# Minibinder mutations against the methyltransferase RsmD

The target is 16S rRNA (guanine(966)-N(2))-methyltransferase RsmD from unclassified Pelagibacteraceae.

Target sequence: MRVISGTLKGRVIPILKTHDYRPTLSRIREDVFNLIQHNNELNVNLAESTFGDLFCGTGSMGIEALSRGAQKVIFNDLSIQNLNTLKIFLKNIPNDNYEIHQTDIFKHSESLIENCNIIYVDPPYNYDFNLFKINILPKLSKKCLVIYESNQNISNENLVFSKNYKNKKILFFRNN

Starting binder: MLEMLLKIVRELLKYAKKNGASEEDIQEVKALIFIVEEHQEELKDSDDDDDDDEEYTEAVIIMVMDNIIDIMKRLNQ

A model of the two together, with the target as the first chain:
Amino acid sequence: MRVISGTLKGRVIPILKTHDYRPTLSRIREDVFNLIQHNNELNVNLAESTFGDLFCGTGSMGIEALSRGAQKVIFNDLSIQNLNTLKIFLKNIPNDNYEIHQTDIFKHSESLIENCNIIYVDPPYNYDFNLFKINILPKLSKKCLVIYESNQNISNENLVFSKNYKNKKILFFRNN
Amino acid sequence: MLEMLLKIVRELLKYAKKNGASEEDIQEVKALIFIVEEHQEELKDSDDDDDDDEEYTEAVIIMVMDNIIDIMKRLNQ
Repeated sequence: MRVISGTLKGRVIPILKTHDYRPTLSRIREDVFNLIQHNNELNVNLAESTFGDLFCGTGSMGIEALSRGAQKVIFNDLSIQNLNTLKIFLKNIPNDNYEIHQTDIFKHSESLIENCNIIYVDPPYNYDFNLFKINILPKLSKKCLVIYESNQNISNENLVFSKNYKNKKILFFRNN
Repeated sequence: MLEMLLKIVRELLKYAKKNGASEEDIQEVKALIFIVEEHQEELKDSDDDDDDDEEYTEAVIIMVMDNIIDIMKRLNQ
């Protein structure tokens, strides 16, 4: 896949084996960032935001945020292989507007996420939203924009917006 | 073409280890091997009539080749 917009536009992000249809993944990334940058109900400024890509994989969401001018990007994944692939892409970036971490976000997350203004959450299949609510939400800053990827219906009182795609939903909600 | 590239990166790994490359350089070469191997597996699962796959594969090869060149320059300094 390729970076869609910004300073890194057109650069190749290596594809790892996936069950998802590739045009759908690119569409989700485009829609998410268009909403972040242009939807007034979300009320965020990417250029003034720390963006957390907390289950980053090869980092496509965080890389797009960095390309579009996020103040800082936090990349996190448990897979050293994913992180080493990400480092191949990022090695030519001349600034340090990012951090790369290998942390179990459900156990040791406070220092990583407490200053995030926007987080993207694509947890491993079968992770329970209730575990996210218990372990992650209390550690987020007030009014942090949470973008949660799920294959199930999820109810949250702070839901601002949702979009449906083939076999998945993208939920936008704001922390209390 | 990916098979040839994979052989090249695997030989680069042997060269780097033999010449006392830093652990960081070794992990970078291992990451290149992983990228090529995963892309080969992706192509086995893909439909043969997708033109985007061919252009993307060429772009991946160029990216890997550029990184091989950069690593070799560092190892020879």

All structures and binding effects here are computational predictions, not experimental measurements.

## E38G and Y56E

In the model, do E38G in binder helix 2 and Y56E in helix 3 tighten or loosen the complex?

Result: They tighten the modelled complex, and this mutant becomes the baseline. Gly38 gives up packing on target Leu16 and a hydrogen bond to the Lys17 backbone. Glu56 trades tyrosine's backbone hydrogen bonds for salt bridges with target Arg2 and Arg22, while still packing on Val12. An acid plausibly suits this basic patch, though either mutation could be responsible.

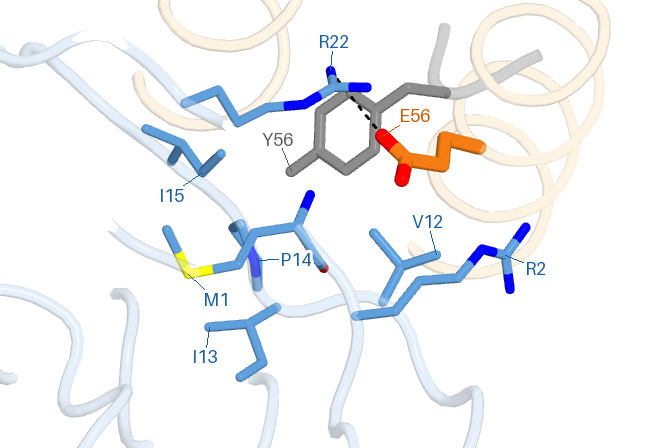
Y56E near target Arg2, Val12 and Arg22, with the old side chain gray, the new one orange and target residues blue. These views use one predicted model apiece and draw its polar contacts as dashes; the text goes by what most predictions agree on, which may be fewer bonds.

## F34A

A colleague expects F34A, in helix 2, to bind more poorly than the baseline. Do the predictions agree?

Result: No, predicted binding is comparable, and the baseline stays. Phe34 packs on target Leu16 and Gln81, whereas alanine reaches only Leu16. The ring appears to contribute little.

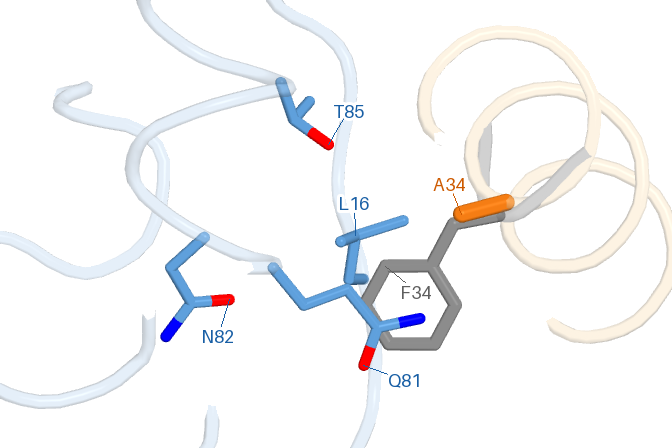
F34A with target Leu16, Gln81 and Thr85.

## E42Y

Predict the consequence of E42Y, in helix 2, for target engagement.

Result: Engagement is predicted to be stronger, so Tyr42 joins the baseline. Glu42 packs on target Ile15 and forms a salt bridge with Arg22; tyrosine keeps only the Ile15 contact. An aromatic ring may suit that nonpolar surface, but the contacts alone do not explain the gain.

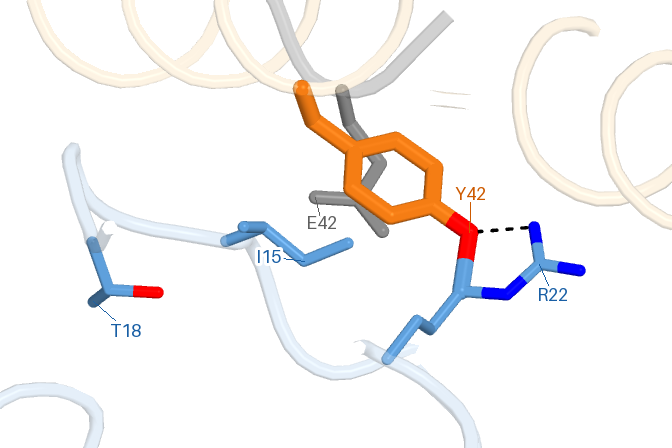
E42Y with target Ile15, Thr18 and Arg22.

## I35L and D45W

Do the helix 2 mutations I35L and D45W make the computed complex tighter or looser?

Result: They loosen it in the model and are dropped. Like isoleucine, Leu35 packs on target Pro14, Thr85 and Ile88. Asp45 only grazes target His19, while tryptophan lies against Thr18 through Tyr21. However, binder Glu28 loses target Ile88, and binder Met63 loses Pro14. Either new shape might unsettle this central packing.

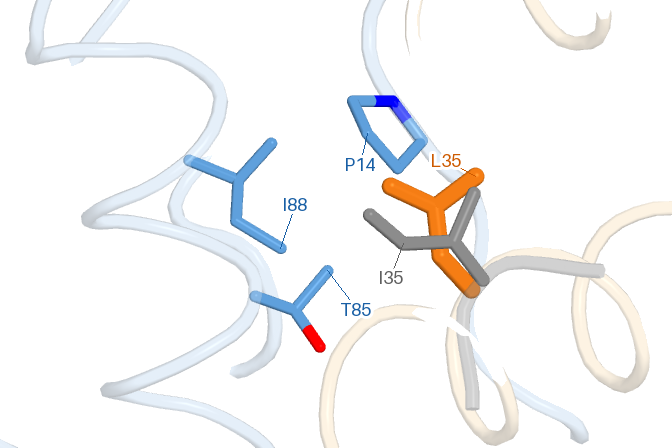
I35L with target Pro14, Thr85 and Ile88.

## R10N and I71V

Is a colleague justified in expecting weaker binding from R10N in helix 1 plus I71V in helix 3?

Result: No, modelled binding is about the same, and the baseline is unchanged. Neither position makes steady contact with the target before or after mutation, which probably explains the indifference.

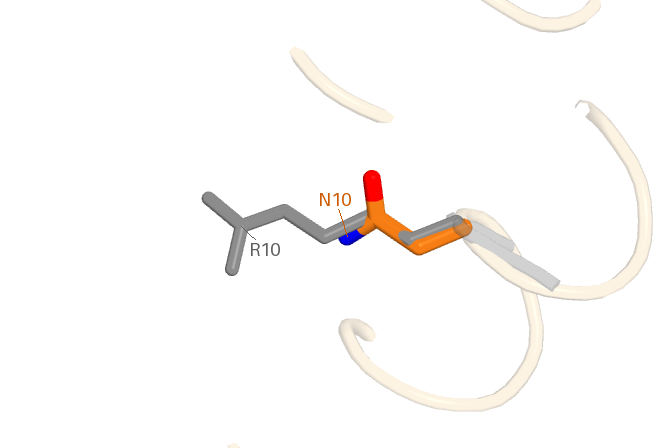
R10N, with no target residue close enough to draw.

## K30E and N67T

What should K30E in helix 2 and N67T in helix 3 do to engagement?

Result: They are predicted to strengthen it, and both are carried forward. Position 30 has no steady target contact in either form. Asn67 packs on target Ile88 and hydrogen-bonds to Lys91, but threonine only brushes them. Elsewhere, binder Tyr42 gains packing on target Tyr21, and binder Glu55 pairs with Arg2. The benefit may be indirect and cannot be assigned to one mutation.

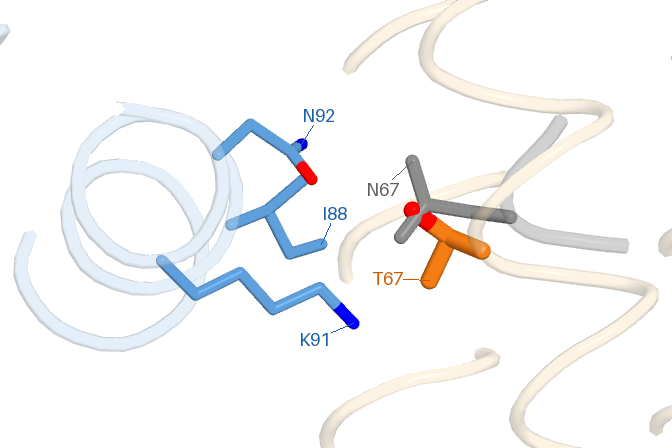
N67T with target Ile88, Lys91 and Asn92.

## Q27Y, F34V, G38F and Y42M

In the model, do Q27Y, F34V, G38F and Y42M, all in helix 2, tighten or loosen the complex?

Result: The predicted complex is far looser, and the mutant is discarded. It has no reliable pose, so its contacts are unknown. In the baseline, Gln27 lightly touches target Asn84, Phe34 packs on Gln81, Gly38 skims Ile15 through Lys17, and Tyr42 rests on Tyr21. Crowding by Phe38 is one possible cause among several.

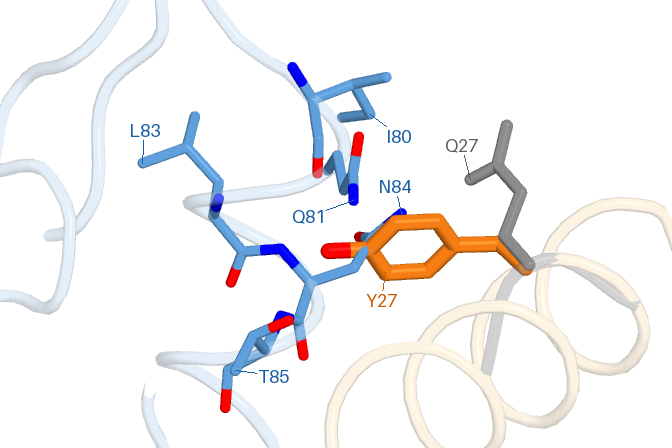
Q27Y, overlaid on the baseline pose, with target Ile80, Gln81 and Asn84.

## G38L and D70Y

A colleague suspects that G38L in helix 2 with D70Y in helix 3 weakens binding. What is your opinion?

Result: The prediction agrees: binding is much weaker, and the baseline stands. Leu38 packs on target Leu16, which glycine only skims, while binder Tyr42 moves from Tyr21 to Arg22. Tyr70 loses aspartate's faint contact with target Lys91. Added bulk against the target loop, the loss of an acid near lysine, or both could be at fault.

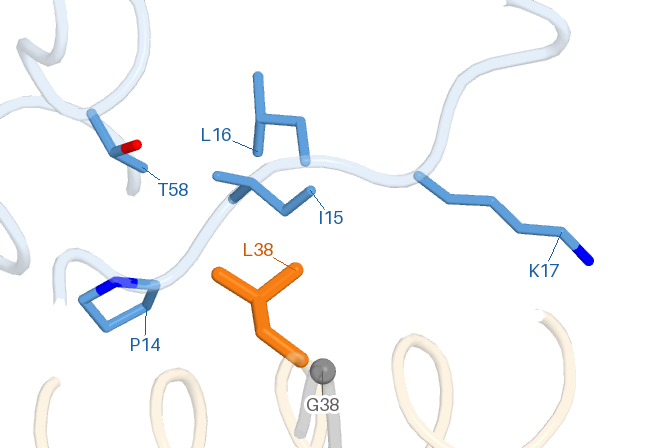
G38L with target Pro14, Ile15, Leu16 and Lys17.

## E28A, A31V, L32Y and Y42F

Predict how E28A, A31V, L32Y and Y42F in helix 2 affect engagement.

Result: Predicted engagement falls sharply, with no dependable pose, and none is kept. In the baseline, Glu28 forms a salt bridge with target Lys91, Glu28 and Leu32 pack on Ile88, and Ala31 sits against Asn84. The mutant removes that charge, enlarges its neighbors and strips the hydroxyl from Tyr42, which lies on target Tyr21. A poorer fit against the target helix seems likely, but no mutation is isolated.

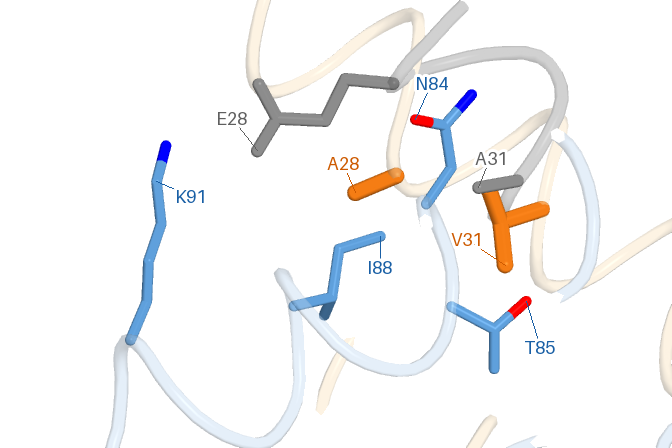
A31V and E28A with target Asn84, Thr85, Ile88 and Lys91.

## M63F and T67Y

Do M63F and T67Y, in helix 3, tighten or loosen the modelled complex?

Result: They loosen it greatly in the model and are set aside. Phe63 keeps methionine's contacts with target Pro14 and Ile88 and adds Val12. Tyr67 packs on target Ile88 and Asn92 and hydrogen-bonds to the Ile88 backbone. Yet binder Glu28 and Ile35 both lose Ile88, suggesting that the new rings displace helix 2 from its hold.

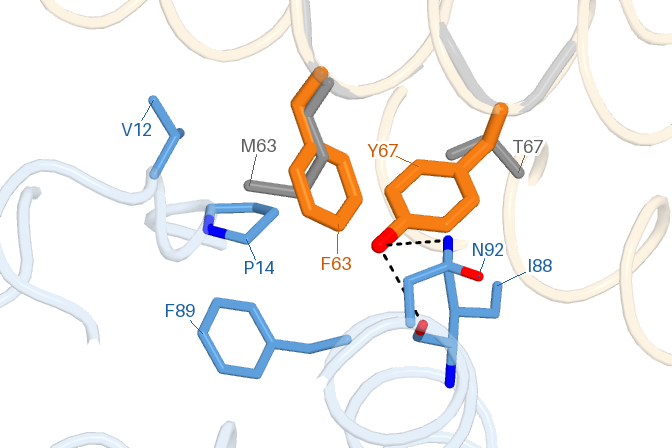
M63F and T67Y, with the baseline binder overlaid on the new pose, near target Val12, Pro14, Ile88 and Asn92.

## F34P

Is a colleague right to expect poorer binding from F34P in helix 2?

Result: Yes, predicted binding is weaker, so Phe34 stays. Proline still packs on target Gln81, so the contacts do not explain the loss. Since alanine is tolerated here, the likelier cause is the backbone: proline lacks the amide hydrogen needed within a helix.

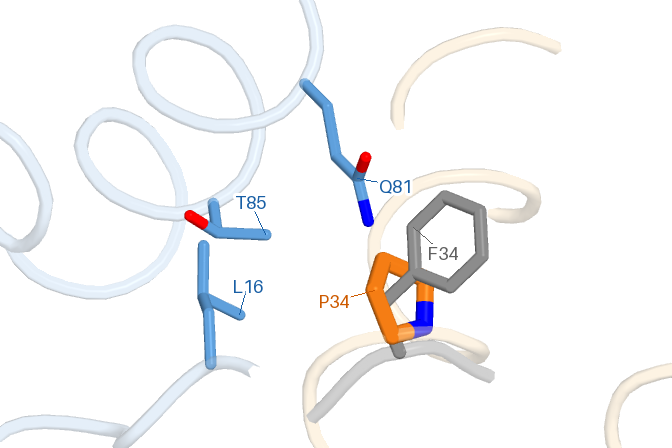
F34P with target Leu16, Gln81 and Thr85.

## E28D and A31I

What do you predict for engagement after E28D and A31I in helix 2?

Result: Much weaker engagement is predicted, with no trustworthy pose, and the baseline holds. Aspartate keeps the charge of Glu28 but may be too short to reach target Lys91 and Ile88. Isoleucine may crowd target Asn84, where Ala31 fits. The earlier Ala28 and Val31 combination is consistent with both ideas but does not separate them.

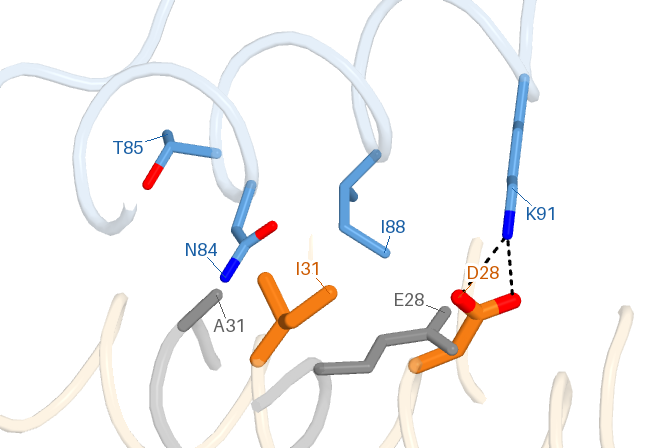
A31I and E28D with target Asn84, Thr85, Ile88 and Lys91.

## E41A, D52E, E55Y and D70E

In the model, does E41A in helix 2, together with D52E, E55Y and D70E in helix 3, tighten or loosen the complex?

Result: The modelled complex tightens, and this mutant becomes the baseline. Glu52 and Glu70 form salt bridges with target Arg2 and Lys91 respectively, which the shorter aspartates only graze. Tyr55 exchanges its salt bridge with Arg2 for packing on Arg2 and Val12 and a hydrogen bond to the target Gly10 backbone. Ala41 gives up most of its contact with target Lys17. Longer acids and added packing plausibly help, though the credit belongs to the set.

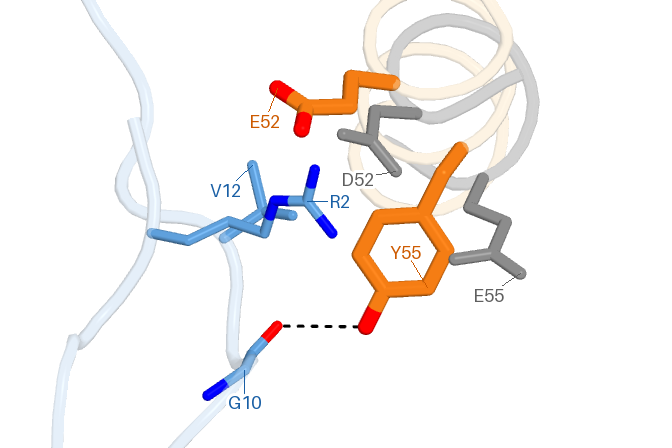
E55Y and D52E with target Arg2, Gly10 and Val12.

## E37Q and T67Y

A colleague thinks E37Q in helix 2 plus T67Y in helix 3 will bind more poorly. Would you agree?

Result: Yes, predicted binding is far poorer, and neither is adopted. Gln37 loses a faint contact with target Lys17. Tyr67 again packs on target Ile88 and bonds to its backbone, while binder Glu56 loses its salt bridge with Arg2. Both mutants carrying Tyr67 fare badly, which points to its bulk, although it is never tested alone.

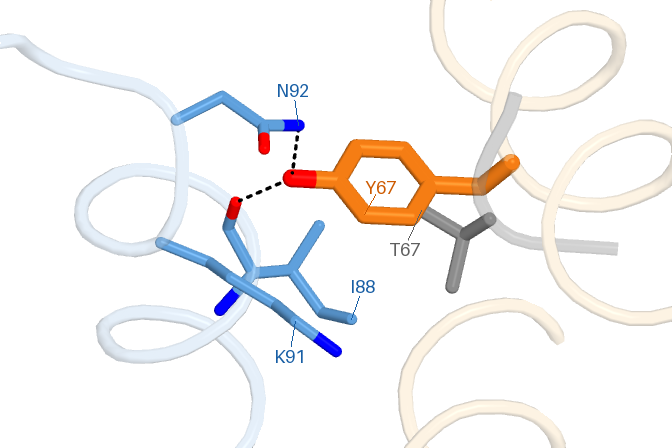
T67Y with target Ile88, Lys91 and Asn92.

## G38W and M63A

Predict the effect on engagement of G38W in helix 2 and M63A in helix 3.

Result: Computed engagement is much weaker, so the baseline remains. The pose shifts, with Trp38 packing on target Val12 and Pro14 and hydrogen-bonding to the Ile15 backbone. Ala63 loses methionine's packing on Pro14 and Ile88, and binder Glu28 leaves Ile88 and Lys91. As with phenylalanine and leucine, bulk at 38 may fit poorly, but losing Met63 could matter too.

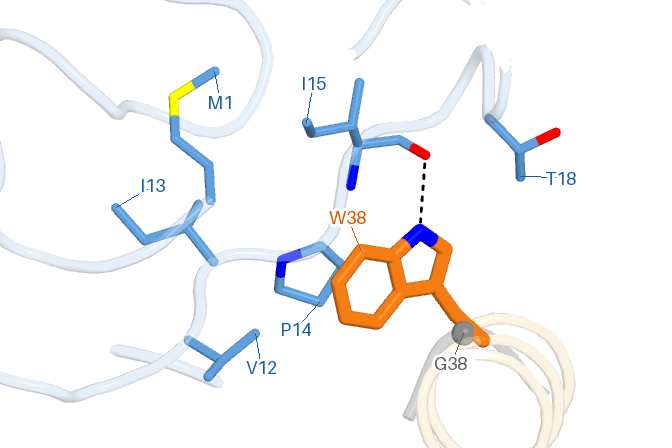
G38W, with the baseline binder overlaid on the new pose, near target Val12, Pro14 and Ile15.

## D51E

Does D51E, in helix 3, tighten or loosen the computed complex?

Result: Neither; the modelled complex is essentially unchanged, and Asp51 stays. Neither acid contacts the target steadily, so the extra length apparently has no partner to reach.

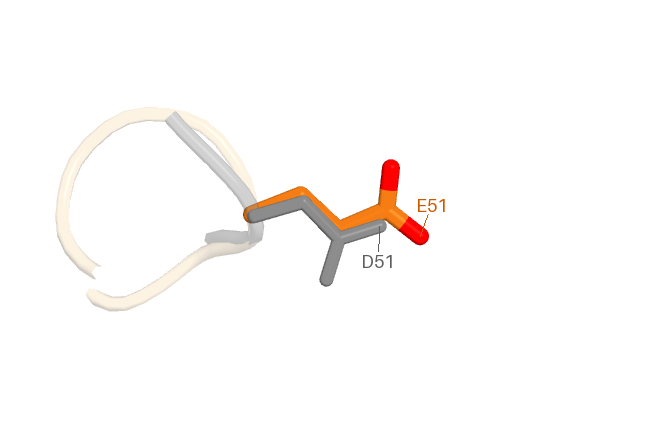
D51E, with no target residue near enough to show.

## L32F and E56G

Would you share a colleague's expectation that L32F in helix 2 and E56G in helix 3 weaken binding?

Result: Yes, predicted binding drops steeply, no credible pose emerges, and the baseline is retained. Glycine removes a side chain that pairs with target Arg2, packs on Val12 and hydrogen-bonds to the Met1 backbone; it may also destabilize the helix. Phe32, like Tyr32 earlier, may be too large for the space where leucine meets target Ile88. Either could account for the loss.

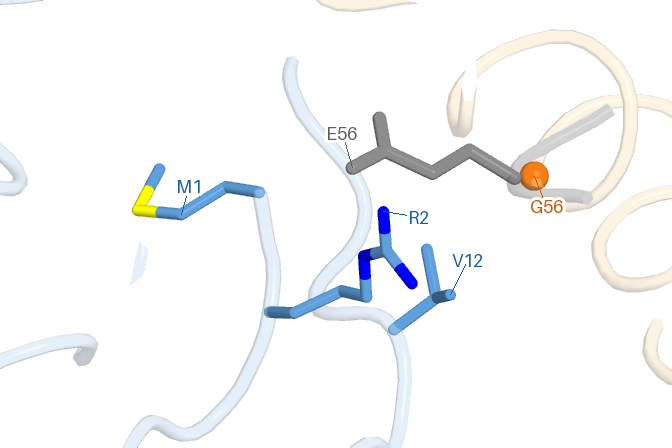
E56G, overlaid on the baseline pose, with target Met1, Arg2 and Val12.

## The resulting design

The best design carries K30E, E38G, E41A, E42Y, D52E, E55Y, Y56E, N67T and D70E. It is predicted to bind far better than the starting binder, with a confidently modelled interface.

Final binder: MLEMLLKIVRELLKYAKKNGASEEDIQEVEALIFIVEGHQAYLKDSDDDDDEDEYETEAVIIMVMDTIIEIMKRLNQ

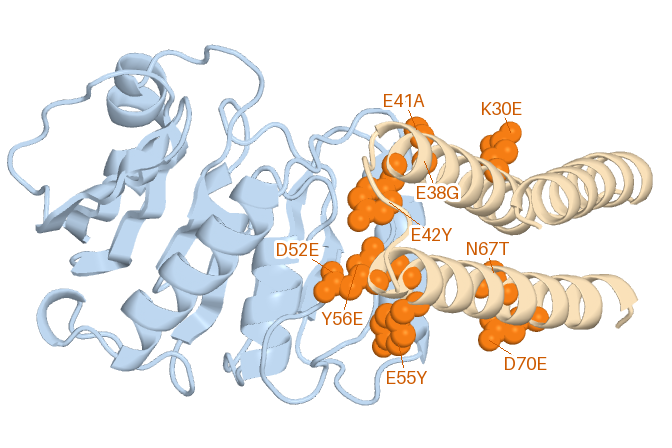
The whole final complex, with the target pale blue, the binder pale orange and side chains that differ from the start as orange spheres.

## What this target wants from a binder

The predictions favor a nonpolar center flanked by acids. Binder Leu32, Ile35 and Met63 together cover target Pro14, Thr85 and Ile88, while small Ala31 fits against Asn84. Long acidic side chains suit the edges: binder Glu28 and Glu70 pair with target Lys91, and Glu52 and Glu56 with Arg2. Tyrosine is favored at binder position 42, against target Tyr21, and fits at 55, against Arg2 and Val12.

The predictions also favor keeping binder positions 31, 38 and 67 small. They argue against aromatic rings at 32, proline at 34, and shortening the side chains at 28, 56 or 63. Apart from proline, these cautions come from combined mutations and remain inferences. Additional contacts are not enough in themselves, since bulky residues that gain them often accompany a loss of packing around target Ile88.